Mutating a minibinder against the chaperone NapD

The target is the chaperone NapD from Gammaproteobacteria.

Target sequence: MNICGVLVHARPENLEVVSERLLMVDGVEVHGSNEDGRMVVTLEQDDNDRMADALLDFQRLEGVISASMIYHHSEETEAYAEEVTQ

Starting binder: SNEMERQQRAERLLLREMRKQGLESLRILVADPTKDGSVVFFLFDENGNFWVFDAKTRKFERIDALAYAKKYLPPERVDDILTAMQILAAQ

Structure prediction before any mutation:
Amino acid sequence: MNICGVLVHARPENLEVVSERLLMVDGVEVHGSNEDGRMVVTLEQDDNDRMADALLDFQRLEGVISASMIYHHSEETEAYAEEVTQ
Amino acid sequence: SNEMERQQRAERLLLREMRKQGLESLRILVADPTKDGSVVFFLFDENGNFWVFDAKTRKFERIDALAYAKKYLPPERVDDILTAMQILAAQ
């Protein structure tokens, strides 16, 4: 079971609609937003493939400018990620 | 990836320890794999408080979110994480 934080950026006028659309996705919680249109979201999925698919769906959602995983890179983890090309 | 698998195992431990210690309201904001094979979780609660859990020690600690972010998180992530912390603290 995977849980990750996501910082979603939408235009401020779209925040409510985007929030409603995000909450339709299994495993999504919306924890707050600011006036600049940034939203803190957590996403829980059963496996890595479902997590990746859901994150792509966030980025493609109408009204979303960007969605990025909140992620702390360690020196070891960063080197590993650079070696594994997508 | 191997990082995702390590995070998954650590998340199961976190959830088990949250139930054992009566901290089931905590939510994950950041998961940070460490060089020694642990995962450190940056957490928040419904009252806007911030916590850390280290899977290796199995201990929860209430923290100052800004001081923690500047000390432990990489610079390229600081802006996004600080924005998230500010949003959560304002709720």

All structures and binding effects here were predicted by computer, and none was measured.

The first round mutated the binder with N2→D and L29→E, and predicted affinity was far lower. N2 had no lasting contact, while L29, on the first strand, grazed the target's G5, V40 and I70. The variant could not be placed reliably on NapD. A carboxylate probably suits that nonpolar patch poorly, although the mutations were not separated.

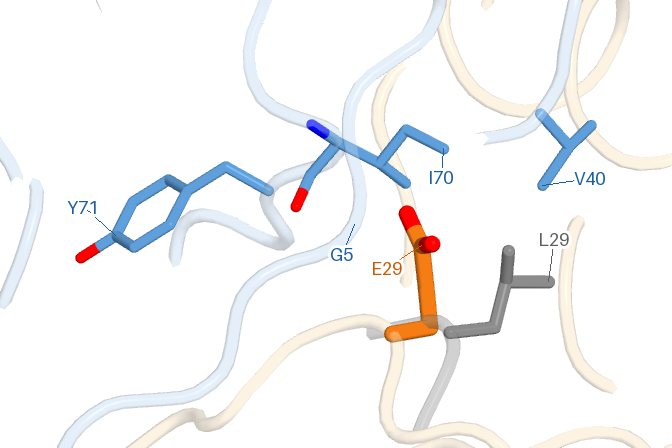
L29→E overlaid on the earlier pose near target G5, V40, I70 and Y71, with the old side chain gray, the new one orange and target residues blue. The close-ups each come from a single predicted structure, whose polar contacts are dashed; the text goes by what most predictions agree on, which may be fewer bonds.

F44→Y with P74→D came next and ranked worse. F44, on the second strand, had rested against target H31, and the loop residue P74 against target H72. The new binding mode was uncertain, but both changes add polarity where a nonpolar ring had met the target.

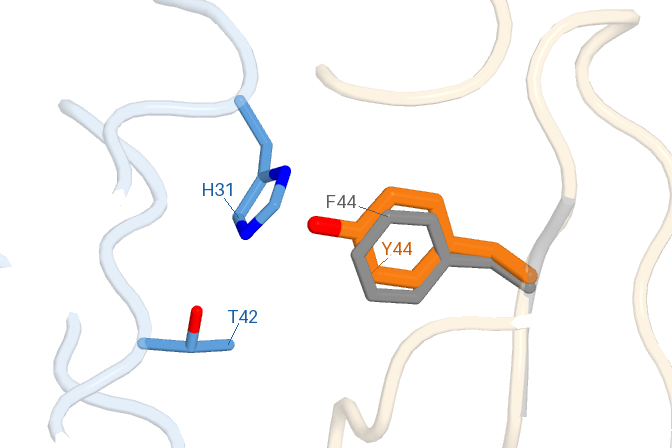
F44→Y overlaid on the earlier pose beside target H31 and T42.

V30→P and Y72→N were predicted to be very damaging. V30 had leaned on target H72, which the binder's Y72 only brushed, and no dependable complex emerged. Proline lacks the backbone NH used in strand pairing, so it may have disrupted the first strand.

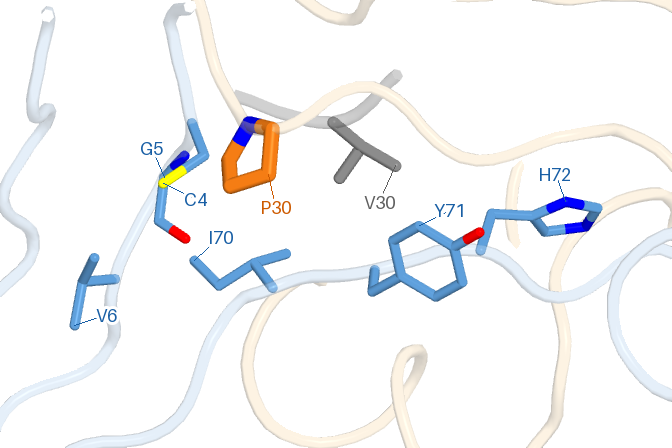
V30→P overlaid on the earlier pose near target I70, Y71 and H72.

Round four, R27→I with I87→H, gave what is expected to be a much weaker binder. R27 had formed a salt bridge with target E29, and I87, on the third helix, had nestled among target G32, S33, N34, R38 and V40. The variant's placement was unclear. Losing the charge pair or putting a polar ring in that niche could each be responsible.

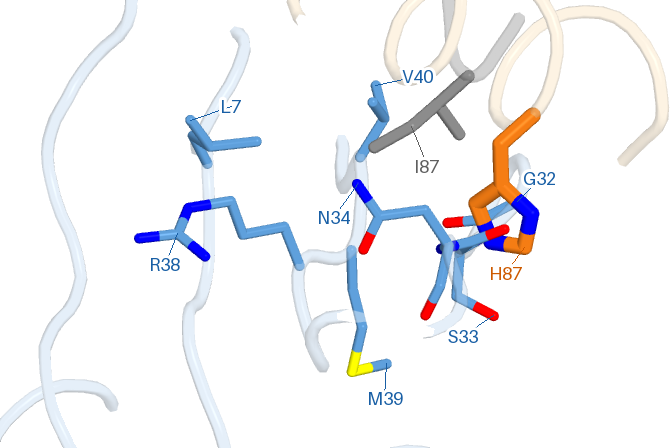
I87→H overlaid on the earlier pose among target G32, S33, N34, R38 and V40.

A31→W and D32→L, both on the first strand, were predicted to be advantageous. A31 had just reached target Y71 and H72, whereas tryptophan extended to target M1. D32 had hydrogen-bonded to target H72, and leucine instead lay against target Y71 and A81. The binder shifted, losing the contact between its T83 and target R38, but its first helix engaged the target's N-terminus: Q7 met M1, and E11 hydrogen-bonded to the backbone of N2. The added nonpolar surface plausibly outweighed the lost contacts. This pair became part of the working design.

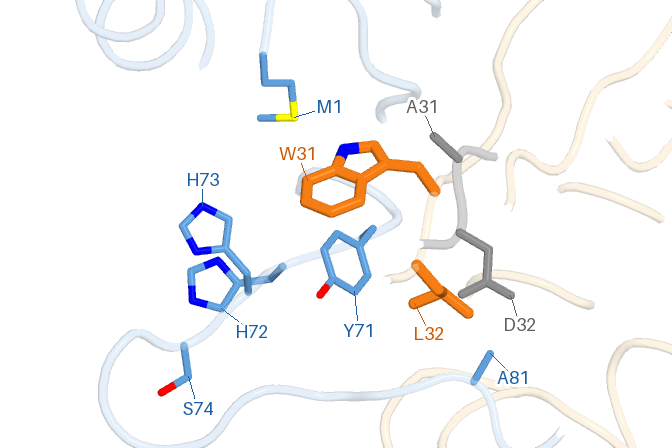
A31→W and D32→L with target M1, Y71, H72 and A81.

Against that design, R27→Y with I87→V ranked far worse, and its position on NapD was unresolved. Tyrosine cannot reproduce the salt bridge from R27 to target E29, and valine may underfill the niche beside target V40. As in round four, these two positions changed together, so neither can be singled out.

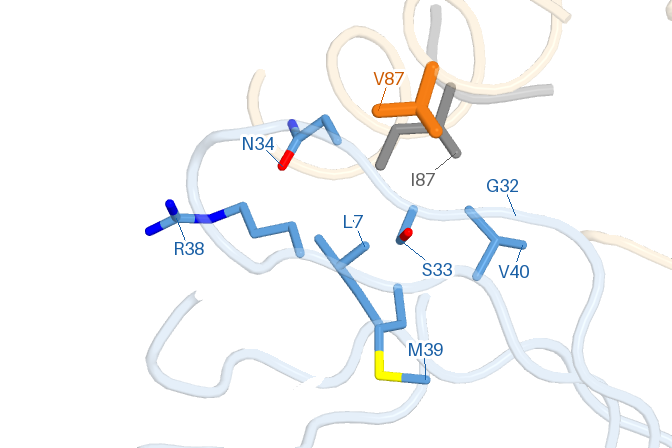
I87→V overlaid on the earlier pose among target G32, S33, N34, R38 and V40.

With W31→P and L73→F, predicted affinity fell sharply. Position 73 made no stable contact either way. P31 touched target Y71 rather than M1, and the binder moved, regaining its T83 contact with target R38 but losing the hold of Q7 and E11 on the target's N-terminus. Another proline in this strand may have distorted it.

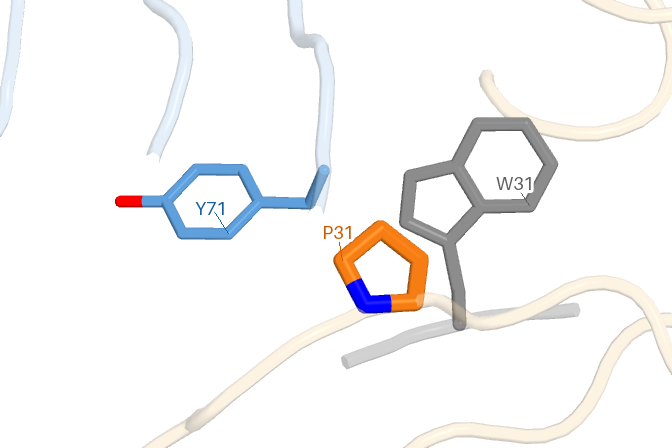
W31→P near target Y71, with the old binder overlaid on the new pose.

Round eight introduced L88→H and Q91→L and was predicted to be highly damaging. L88 had covered target V40, and the terminal Q91 had sat against target G32. No trustworthy pose was found, though histidine seems a poorer partner than leucine for a valine.

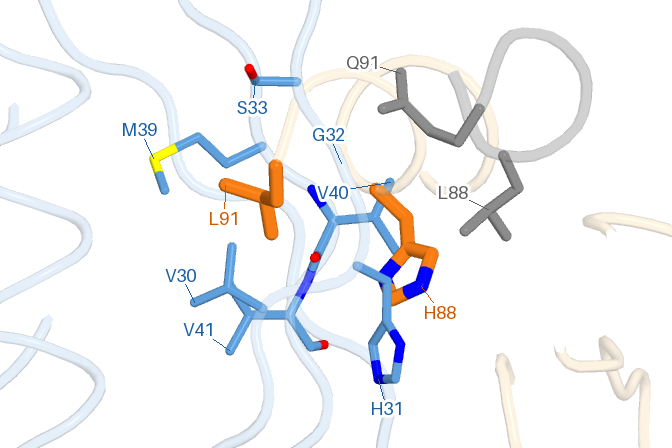
L88→H and Q91→L overlaid on the earlier pose near target H31, G32 and V40.

The F44→H and Q91→N variant is expected to be a weaker binder. F44 had spanned target H31 and T42, but histidine held neither, while N91 touched target H31 in place of G32. The binder shifted, and Q7 and E11 again let go of the target's N-terminus. Together with round two, this suggests that position 44 prefers a wholly nonpolar ring.

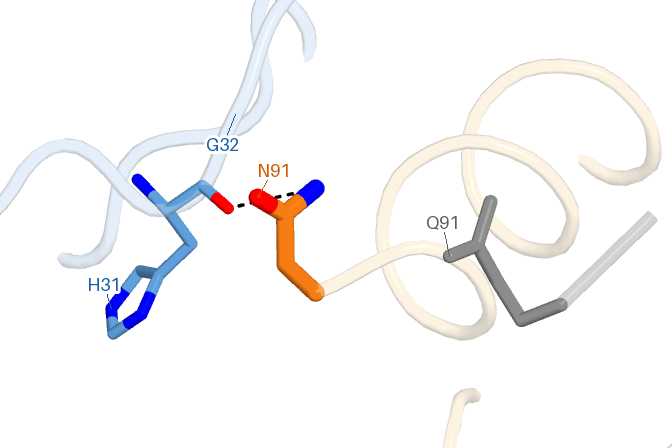
Q91→N near target H31 and G32, with the old binder overlaid on the new pose.

V40→Y and P74→F ranked much worse, with no reliable binding mode. The binder's V40 had lacked a persistent contact, and P74 had by now settled against target A79. Two large aromatics may have crowded the site, or the loop may have needed proline's rigidity.

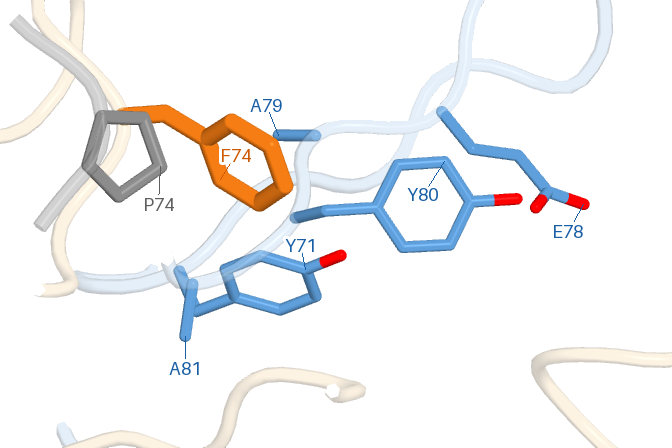
P74→F overlaid on the earlier pose near target Y71, A79 and Y80.

For V30→L with D36→Y, predicted affinity was far higher. V30 had touched target I70 and Y71, while leucine kept only Y71. Position 36, in a loop, made no lasting contact before or after. Elsewhere, the binder's L32, V40 and V52 picked up target A79, A81 and V84 respectively, and W31 left target M1. Closer nonpolar contact with the target's C-terminal stretch may explain the gain, though the contacts do not show which mutation caused it. Both were carried into the working design.

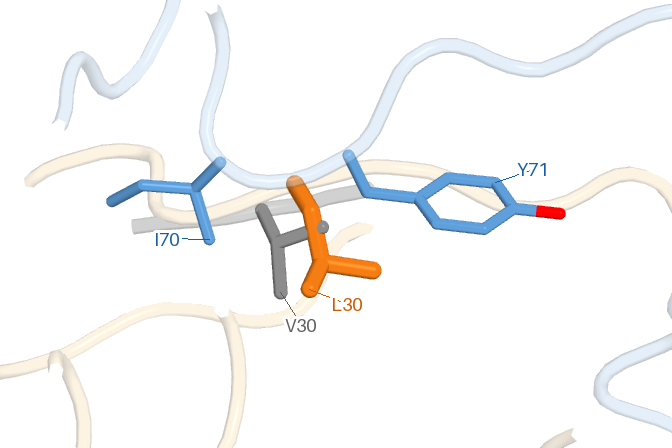
V30→L beside target I70 and Y71.

Round twelve paired I28→V with P74→N and was predicted to be strongly damaging. I28 had reached target I3, and P74 target A79, but neither replacement kept its partner. The binder shifted, and its E3, Q7 and E11 lost contacts with target H73, M1 and N2 respectively. Valine may be too short, and asparagine may have loosened the loop.

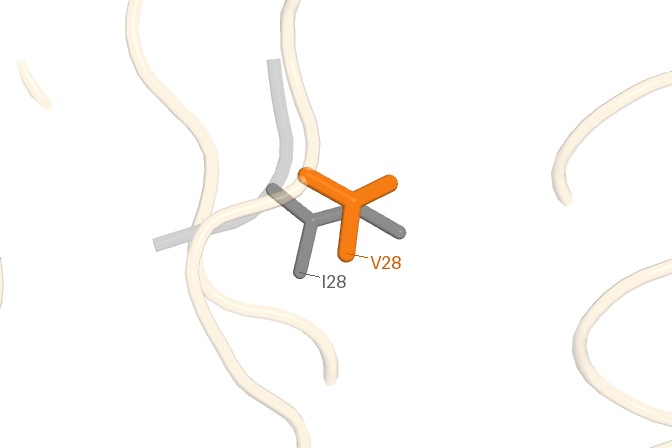
I28→V with the old binder overlaid on the new pose and no target residue close enough to draw.

M4→H and P33→H produced a far lower predicted affinity. M4 had only skimmed target N48, and histidine gained a hydrogen bond to it. However, P33 had fitted against target H73 and Y80 and shared a backbone hydrogen bond with target A81, whereas H33 merely grazed H73. The binder's L32 and V40 also lost target A81, and L32 lost A79. One new hydrogen bond apparently could not offset the release of that segment.

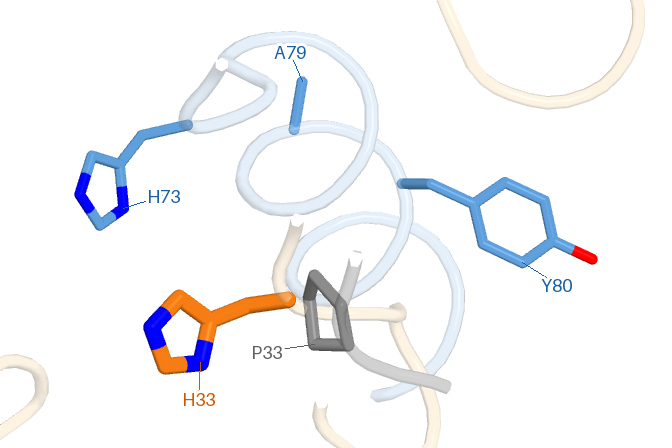
P33→H beside target H73, A79 and Y80.

T34→M with Y68→S is expected to make a far weaker binder. T34 had brushed target Y80, and Y68, on the second helix, had lain against target V84. Both contacts vanished. In the shifted pose, the binder's D80 hydrogen-bonded to target S68, but Q7 and E11 left the target's N-terminus. Serine probably offers too little surface to cover V84.

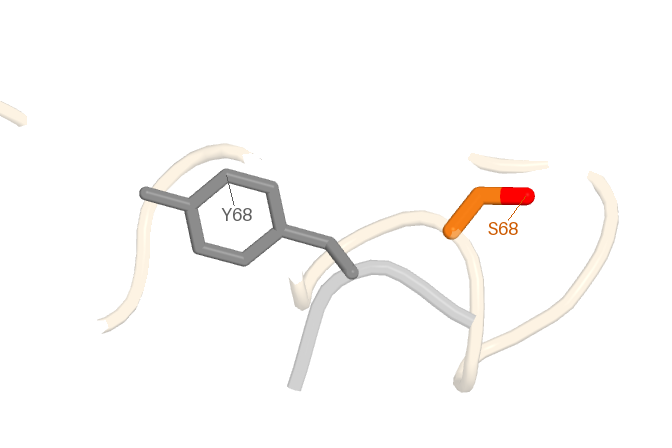
Y68→S with the old binder overlaid on the new pose and no target residue close enough to draw.

Next, E3→R and F42→P ranked far worse. The hydrogen bond from the binder's E3 to target H73 disappeared, and the binder adopted a different pose. Position 42 had no regular target contact in either form, so any harm from proline was probably indirect, through the second strand's structure.

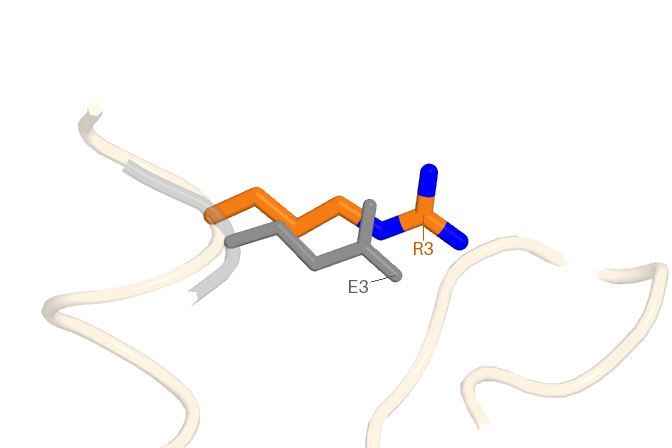
E3→R with the old binder overlaid on the new pose and no target residue close enough to draw.

L29→K and E61→T were predicted to be severely damaging, and the complex could not be modelled with confidence. L29 had sat against target I70, while E61, on the fourth strand, had marginal contact with target V84. Variants with either charge at position 29 had now fared badly, consistent with a need for a hydrophobic residue.

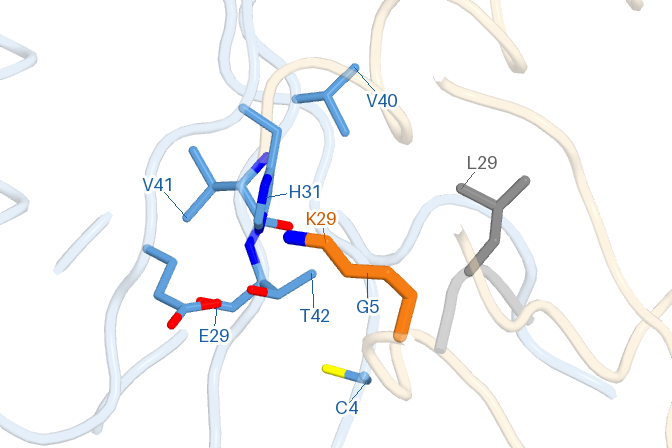
L29→K overlaid on the earlier pose near target G5, E29, H31 and V40.

In round seventeen, P33→F with Y36→D lowered predicted affinity greatly. Phenylalanine touched target T77 but gave up proline's contacts with target H73, Y80 and A81, and position 36 still had no stable partner. The binder shifted, costing E3, Q7 and E11 contacts with the target. Bulk at position 33 again looks unsuitable, although restoring aspartate at 36 may have contributed.

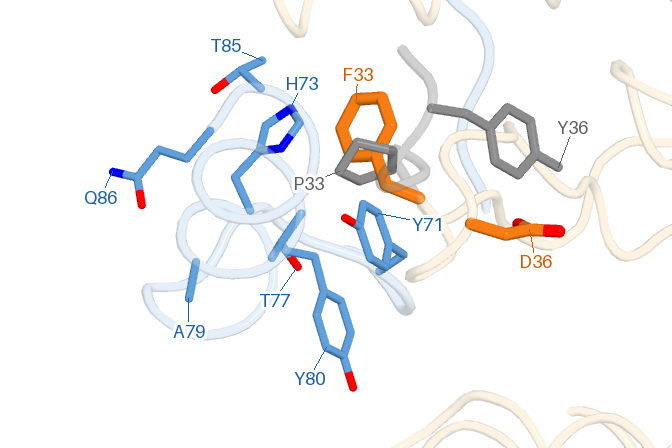
P33→F and Y36→D with target H73, T77, A79 and Y80.

The best design overall was the one from round eleven, carrying V30→L, A31→W, D32→L and D36→Y. It ranked far better than the start and had a confidently predicted interface.

Final binder: SNEMERQQRAERLLLREMRKQGLESLRILLWLPTKYGSVVFFLFDENGNFWVFDAKTRKFERIDALAYAKKYLPPERVDDILTAMQILAAQ

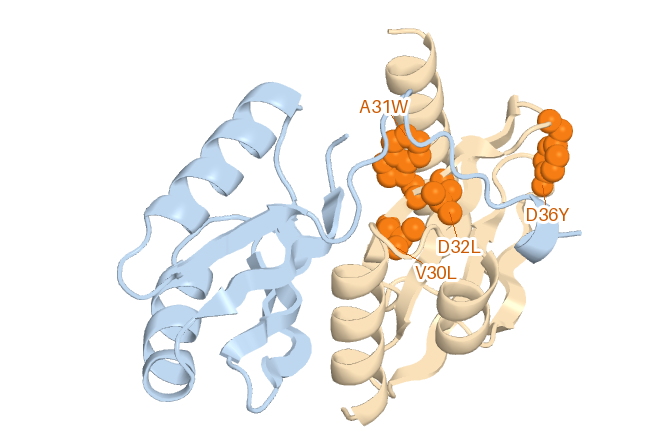
The final complex, with the target pale blue, the binder pale orange and side chains that differ from the start as orange spheres.

The predictions favor a largely nonpolar run along the binder's first strand: I28 against target I3, L29 against I70, L30 against Y71, W31 against H73 and L32 against Y71, A79 and A81. They also favor a compact proline at 33, beside target H73 and Y80. Further hydrophobic support comes from the binder's F44 on target H31 and T42, Y68 on V84, P74 on A79, and I87 and L88 around V40. The favored polar anchors are the binder's R27 with target E29, E3 with H73, and E11 with the backbone of N2.

The predictions argue against charge at 29, proline at 30, 31 or 42, large rings at 33, and smaller or more polar replacements for the hydrophobic contacts. Since every round changed two residues, each preference for a single position remains an inference.